Changing a nanobody against a polyhydroxyalkanoic acid system protein

The starting design was a nanobody that sat against a mostly helical surface of a polyhydroxyalkanoic acid system protein from Bacteroidota. All structures and changes in binding described here came from computation, not from experiment. Residues are numbered sequentially along each chain, not by an antibody scheme.

The target, possibly a single domain of the protein: MKVTIPHSHTKEEAVLRIKSLLTELKTKYADRIRNVQETWEGDRGNFSMSLGSFSASGIIDVHPSDVEVNIDLPFFASMFSKQISNLIEEEAKKVLS

The starting nanobody: DVQLVESGGGVVQPGGSLRLSCVASGYLSSFRILGWYRQAPGKEREKVAHILGNGSTDYADSAKGRFTISRDESKNTVYLQMNSLRPEDTAAYYCRALSREDNTDYWGQGTLVTVSS

The two are predicted to dock like this:
């Protein structure tokens, strides 16, 4: 699953805002996700988490004019991919506005 | 409306220490990003350090190992402990807070740090 969100910030500022969003989502969904791992190499973030007995992972690439999010979903969650991508797009647009 | 008031700047010899404080007129939990920036004469404003809601911190390369950002939520205050100061640290230091609600970017008036040899 891939989501692309445009932004008008510097890459450094966009990274900072995306990190702040991840912090907020981790708190908001603390009762549903566990074992959240997040690492950054410059403008690329890698993350993984546990969703009950399943895992999800992804990559966040911050470019000069957009943010690209690639997520590997568990098999059963893939049928909700459109709803998940719309939620991610809405939240990322808000933090990057 | 949010106000940020910095203090703790001054003149110090190389190798000295200062602690900057930034008092916010609202709760620190209302901000996505809290940070310190600086601007030396004739230069662009640059990041020094920031701290996120979960306590994670990030530092400019020039600050790593010498400066520490921290916060005290009970006092609505963000700190920058600066150790091993050098003449190139001479600048106006600004507190930054980015509103969680609407992304309004608040800046303090700045506090001057002069490291004189």
């Amino acid at each position: 699953m891939k989501v692309t969100i445009p932004h008008s910030h510097t890459k450094e500022e966009a990274v900072l805002r995306i990190k702040s969003l991840l912090t907020e989502l981790k708190t908001k969904y603390a009762d549903r996700i566990r074992n959240v791992q997040e690492t950054w190499e410059g403008d690329r973030g890698n993350f993984s988490m546990s969703l009950g007995s399943f895992s999800a992972s992804g990559i966040i690439d911050v470019h000069p004019s957009d943010v690209e999010v690639n997520i590997d979903l568990p098999f059963f969650a893939s049928m909700f991919s459109k709803q998940i991508s719309n939620l991610i797009e809405e939240e990322a647009k808000k933090v990057l506005s | 409306d949010v106000q940020l008031v910095e203090s703790g700047g001054g003149v110090v010899q190389p190798g000295g220490s200062l602690r900057l404080s930034c008092v916010a007129s609202g709760y620190l939990s209302s901000f996505r990003i809290l940070g310190w920036y600086r601007q030396a004469p004739g230069k662009e404003r640059e990041k020094v350090a920031h701290i996120l809601g979960n306590g994670s911190t990030d530092y400019a390369d020039s600050a790593k190992g010498r400066f520490t950002i921290s916060r005290d939520e009970s006092k609505n205050t963000v700190y920058l402990q600066m150790n091993s100061l050098r003449p190139e640290d001479t600048a106006a230091y600004y507190c930054r807070a980015l509103s969680r609600e609407d992304n309004t970017d608040y800046w303090g008036q700045g506090t001057l740090v002069t490291v004189s040899s």

In CDR1, the binder's R32 lay against the target's V95 and formed a salt bridge with E24, while I33 rested on the target's L16. In CDR2, H50 also met the target's L16, L52 covered its K19 and S20, and N54 touched its T23. In CDR3, R96 and R100 formed salt bridges with the target's E13 and E24, respectively, although R96 also sat near the target's positively charged R17, against which L98 lay. The binder's N103 hydrogen-bonded to the target's S97 and to the backbone of K94 and V95.

The first variant changed I to L at position 33 and N to D at position 54, and it ranked far worse than the start. The model could not place it reliably. Reshaping the side chain over the target's L16 or putting a charge beside its T23 might have been responsible, but the two could not be separated.

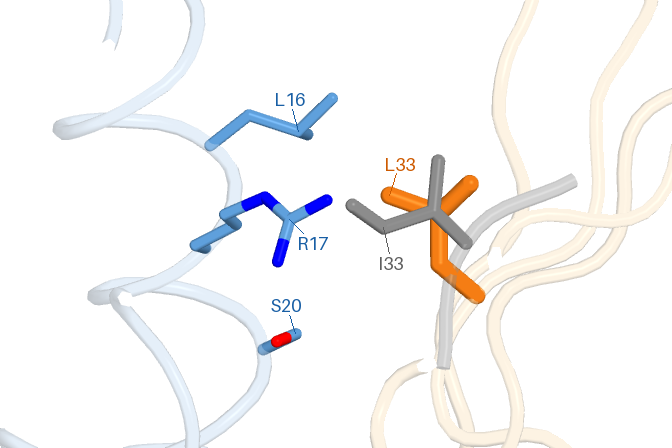
I to L at position 33 near the target's L16, R17 and S20, with old side chains gray, new ones orange and target residues blue in all close-ups. The close-ups each come from a single predicted structure, whose polar contacts are dashed; the text goes by what most predictions agree on, which may be fewer bonds.

Changing I to Y at position 33 and N to Y at position 54 gave a variant that ranked better. Y33 kept the target's L16, reached R17 and S20, and hydrogen-bonded to E13, while Y54 extended from the target's T23 to K26. The binder's D58 gained contact with the target's L16 and a salt bridge with K19. R32 lay less closely against the target's E24, and N103 exchanged the backbone of the target's V95 for that of S97. Broader coverage of the helix may have helped, though neither tyrosine could be credited alone. This became the working design.

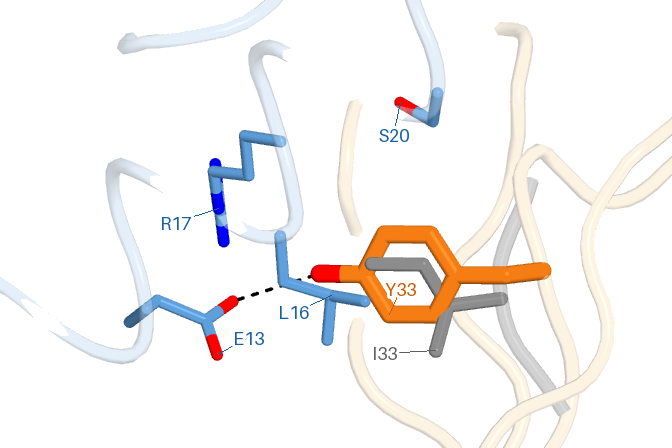
I to Y at position 33, with the target's E13, L16, R17 and S20.

Next came Y to N at position 54 with N to Q at position 103, a variant far less likely to bind, by the model. It had no dependable placement. One change removed the ring lying on the target's T23 and K26, and the other lengthened the amide that bonded to its K94 and S97.

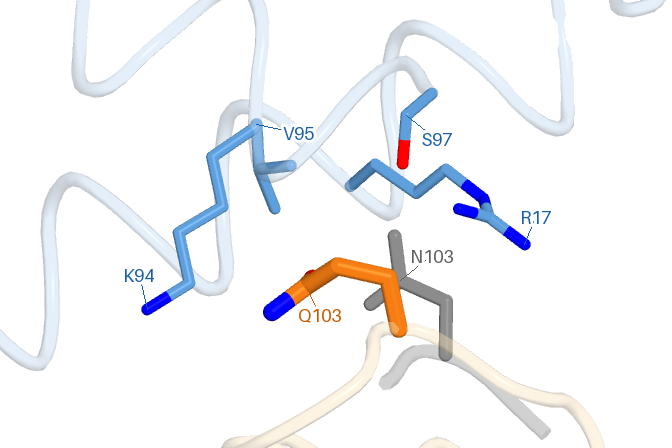
N to Q at position 103, with the target's R17, K94, V95 and S97.

A variant with D to E at position 58 and N to Q at position 103 scored far below the working design. Each change kept the functional group but added a carbon, which could have misaligned the salt bridge to the target's K19 or the bonds to its K94 and S97. The pose was too uncertain to tell.

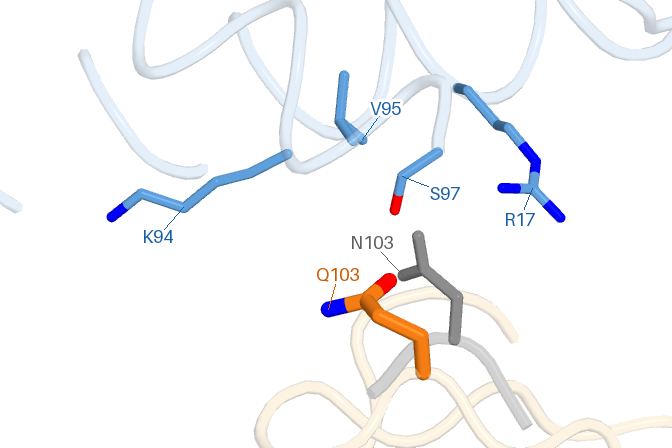
N to Q at position 103, laid onto the earlier design's pose, with the target's R17, K94, V95 and S97.

With L to F at position 52 and N to Q at position 103, the nanobody was expected to be a much weaker binder. F52 kept the target's K19 and S20 and added L16, but Q103 merely leaned on the target's K94, without the former hydrogen bonds. The binder's Y33 also lost the target's R17, and D58 lost L16. The missing hydrogen bonds were a plausible cause.

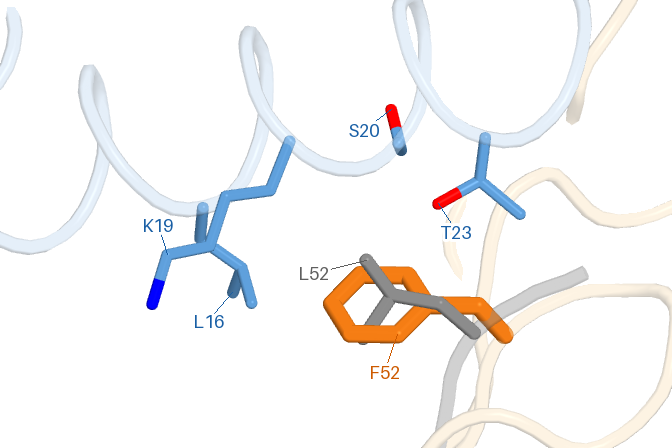
L to F at position 52, with the target's L16, K19, S20 and T23.

The combination of R to E at position 32 and N to L at position 103 ranked far worse. No trustworthy complex emerged. Glutamate would bring like charge toward the target's E24, and a leucine side chain cannot hydrogen-bond to its K94 or S97, so either change could have hurt.

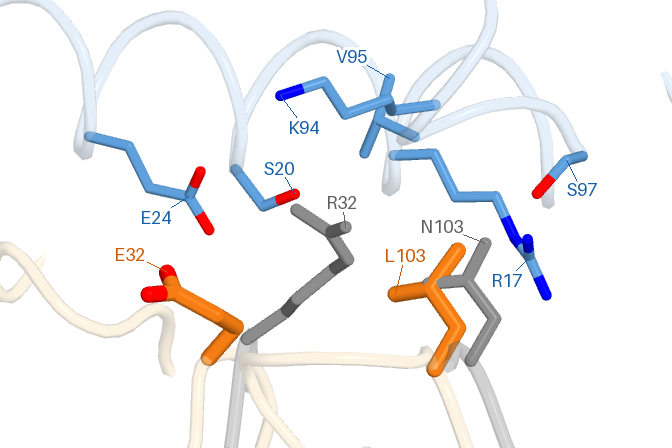
R to E at position 32 and N to L at position 103, laid onto the earlier design's pose, with the target's R17, S20, E24, K94, V95 and S97.

G to Y at position 53, together with N to Q at position 103, made the design much less likely to bind, by the model. G53 had only grazed the target's T23. A ring might have crowded that spot, but with position 103 also altered and the placement unsettled, there was no evidence that it did.

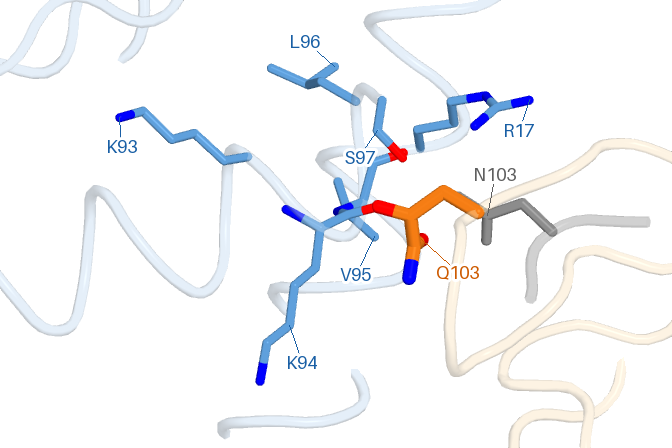
N to Q at position 103, with the target's R17 and K93 through S97.

Another variant carried R to F at position 32 and Y to W at position 54, and it scored far below the working design. Phenylalanine could not replace the salt bridge to the target's E24, and tryptophan put more bulk near its T23 and K26. Without a reliable pose, both remained suspects.

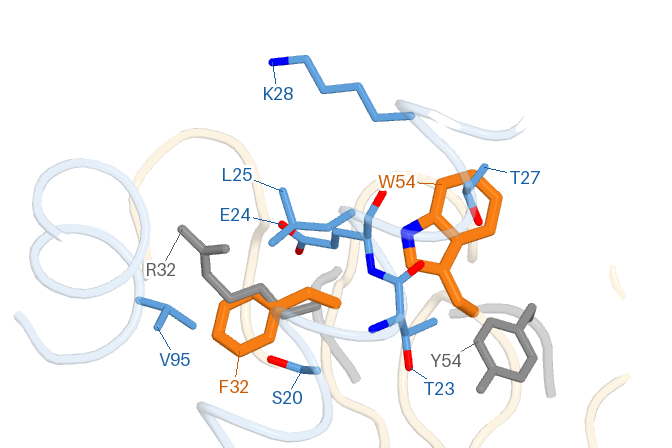
R to F at position 32 and Y to W at position 54, laid onto the earlier design's pose, with target residues including T23, E24, T27 and V95.

Y to G at position 54 with R to F at position 100 was expected to give a far weaker binder. The model found no convincing arrangement. Glycine removed the side chain touching the target's T23 and K26, while phenylalanine removed the charge that R100 had offered its E24.

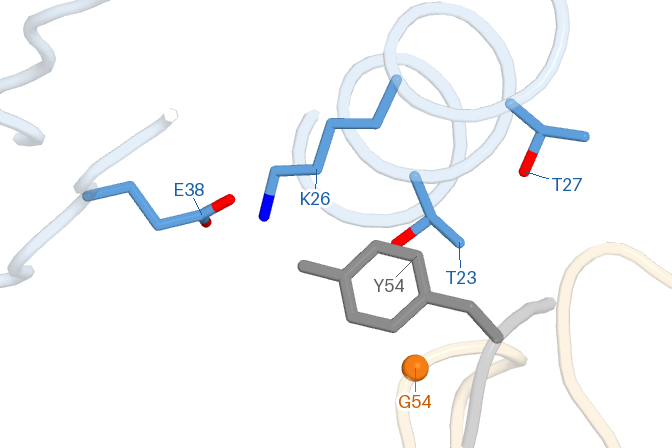
Y to G at position 54, with the target's T23, K26, T27 and E38.

On its own, D to E at position 58 ranked far worse. E58 still formed a salt bridge with the target's K19, but it lay along that lysine instead of against L16, and the binder's Y33 lost the target's R17. Keeping the charge was not enough, perhaps because the longer side chain shifted the fit, although these small differences hardly explained so large a drop.

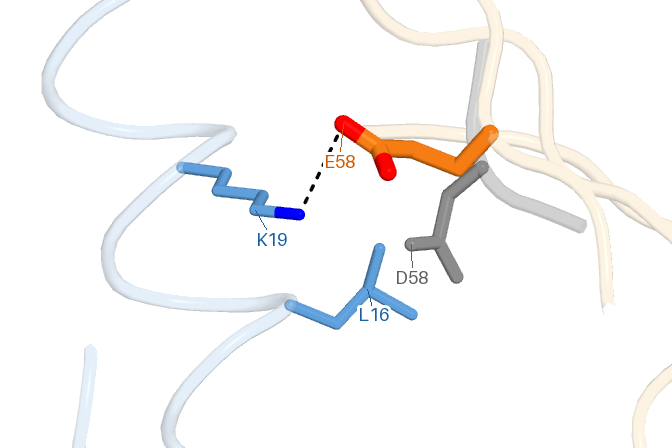
D to E at position 58, with the target's L16 and K19.

N to Q at position 103, made alone, scored far below the working design. The model could no longer position the nanobody with confidence. Hydrogen bonds to backbone demand precise geometry, and asparagine probably had the length to suit the target's K94 and S97. This change could by itself account for the earlier poor results that included it, so those said little about its partners.

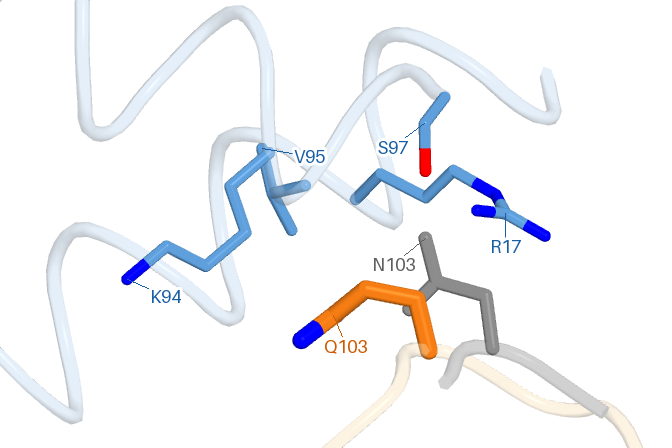
N to Q at position 103, with the target's R17, K94, V95 and S97.

A variant with Y to F at position 33 and L to F at position 52 was more likely to bind, by the model. F33 kept only the target's L16, giving up R17, S20 and the hydrogen bond to E13. F52 spread across the target's L16, K19, S20 and T23, while the binder's D58 left L16. The rings may have buried this leucine and its surroundings more snugly, and the tyrosine's hydrogen bond was evidently dispensable here. Both changes passed into the working design.

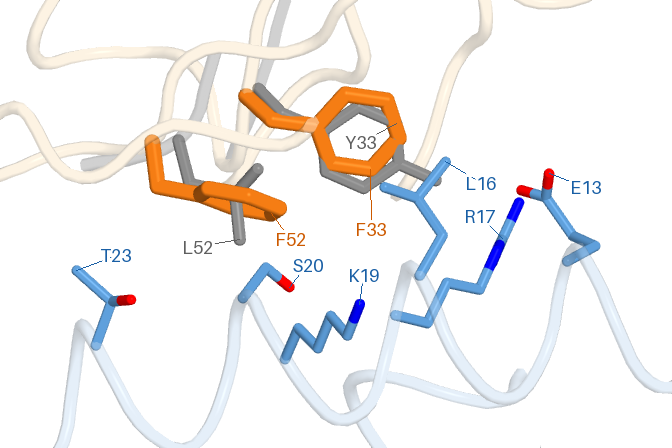
Y to F at position 33 and L to F at position 52, with the target's E13, L16, R17, K19, S20 and T23.

After F to Y at position 52 and D to N at position 58, the design ranked far worse. Y52 touched the same target residues as F52, but neutral N58 only brushed the target's K19, and a hydrogen bond from the binder's S56 to the target's T23 disappeared. The lost salt bridge was the likeliest explanation, though the added hydroxyl might also have carried a cost.

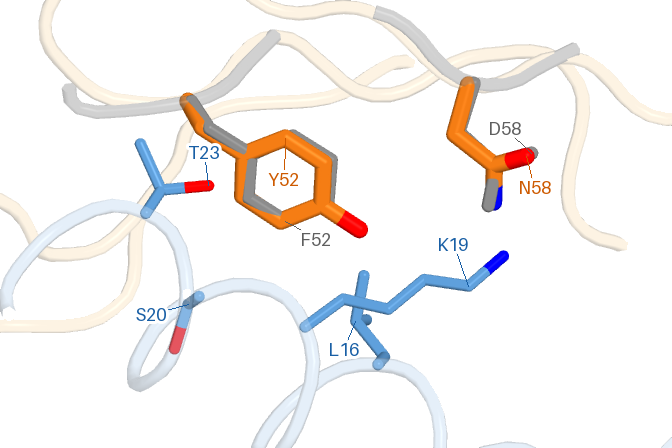
F to Y at position 52 and D to N at position 58, with the target's L16, K19, S20 and T23.

The single change L to K at position 98 was expected to make a much weaker binder. Its pose was unresolved. L98 had rested against the target's R17, and lysine would add positive charge where the binder's R96 already sat near that arginine, making repulsion a reasonable inference.

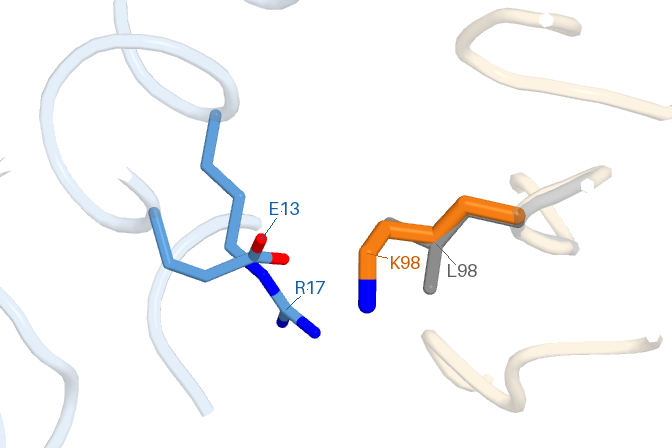
L to K at position 98, laid onto the earlier design's pose, with the target's E13 and R17.

With F to M at position 52, the variant scored below the working design. M52 retained the target's K19, S20 and T23 but missed L16, as the original leucine had. This suggested that the ring's reach to that hydrophobic residue was useful.

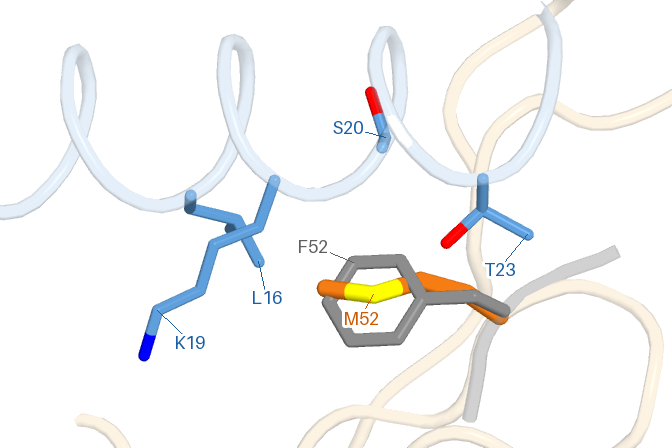
F to M at position 52, with the target's L16, K19, S20 and T23.

Y to N at position 54, this time alone, ranked better and was carried forward. The tyrosine had by then shifted onto the target's T27, whereas asparagine returned to T23. The binder's S56 lost its hydrogen bond to the target's T23, and the contacts did not clearly explain the gain. Tyrosine here may simply have accompanied a helpful change at position 33 earlier.

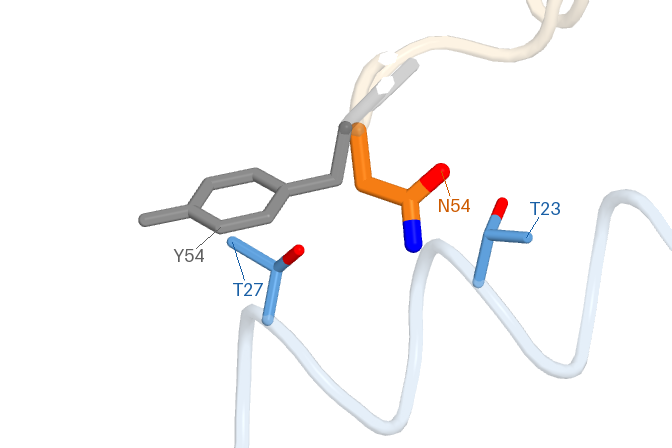
Y to N at position 54, with the target's T23 and T27.

That variant was the best overall. It ranked far better than the start, had a confidently predicted interface, and differed from it only by I to F at position 33 and L to F at position 52.

The final sequence: DVQLVESGGGVVQPGGSLRLSCVASGYLSSFRFLGWYRQAPGKEREKVAHIFGNGSTDYADSAKGRFTISRDESKNTVYLQMNSLRPEDTAAYYCRALSREDNTDYWGQGTLVTVSS

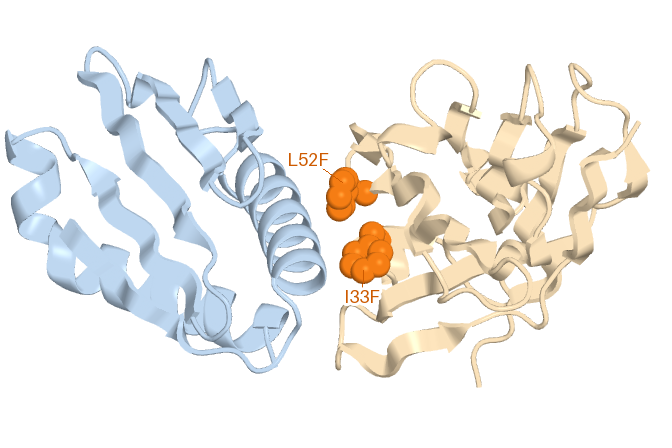
The whole final complex, with the target pale blue, the binder pale orange and side chains that differ from the start as orange spheres.

The predictions favored a nonpolar center on the target's L16, with phenylalanines at binder positions 33 and 52 alongside H50, and with F52 also spanning the target's K19, S20 and T23. Around it they favored a short acid at position 58 for the target's K19, asparagine at 103 for its K94 and S97, uncharged leucine at 98 against its R17, and asparagine over tyrosine at 54 beside its T23. The best design also kept R32 and R100 facing the target's E24 and R96 facing its E13, although none was tested alone. The clearest things to avoid were lengthening the side chain at 58 or 103, adding positive charge at 98, and exchanging the ring at 52 for methionine.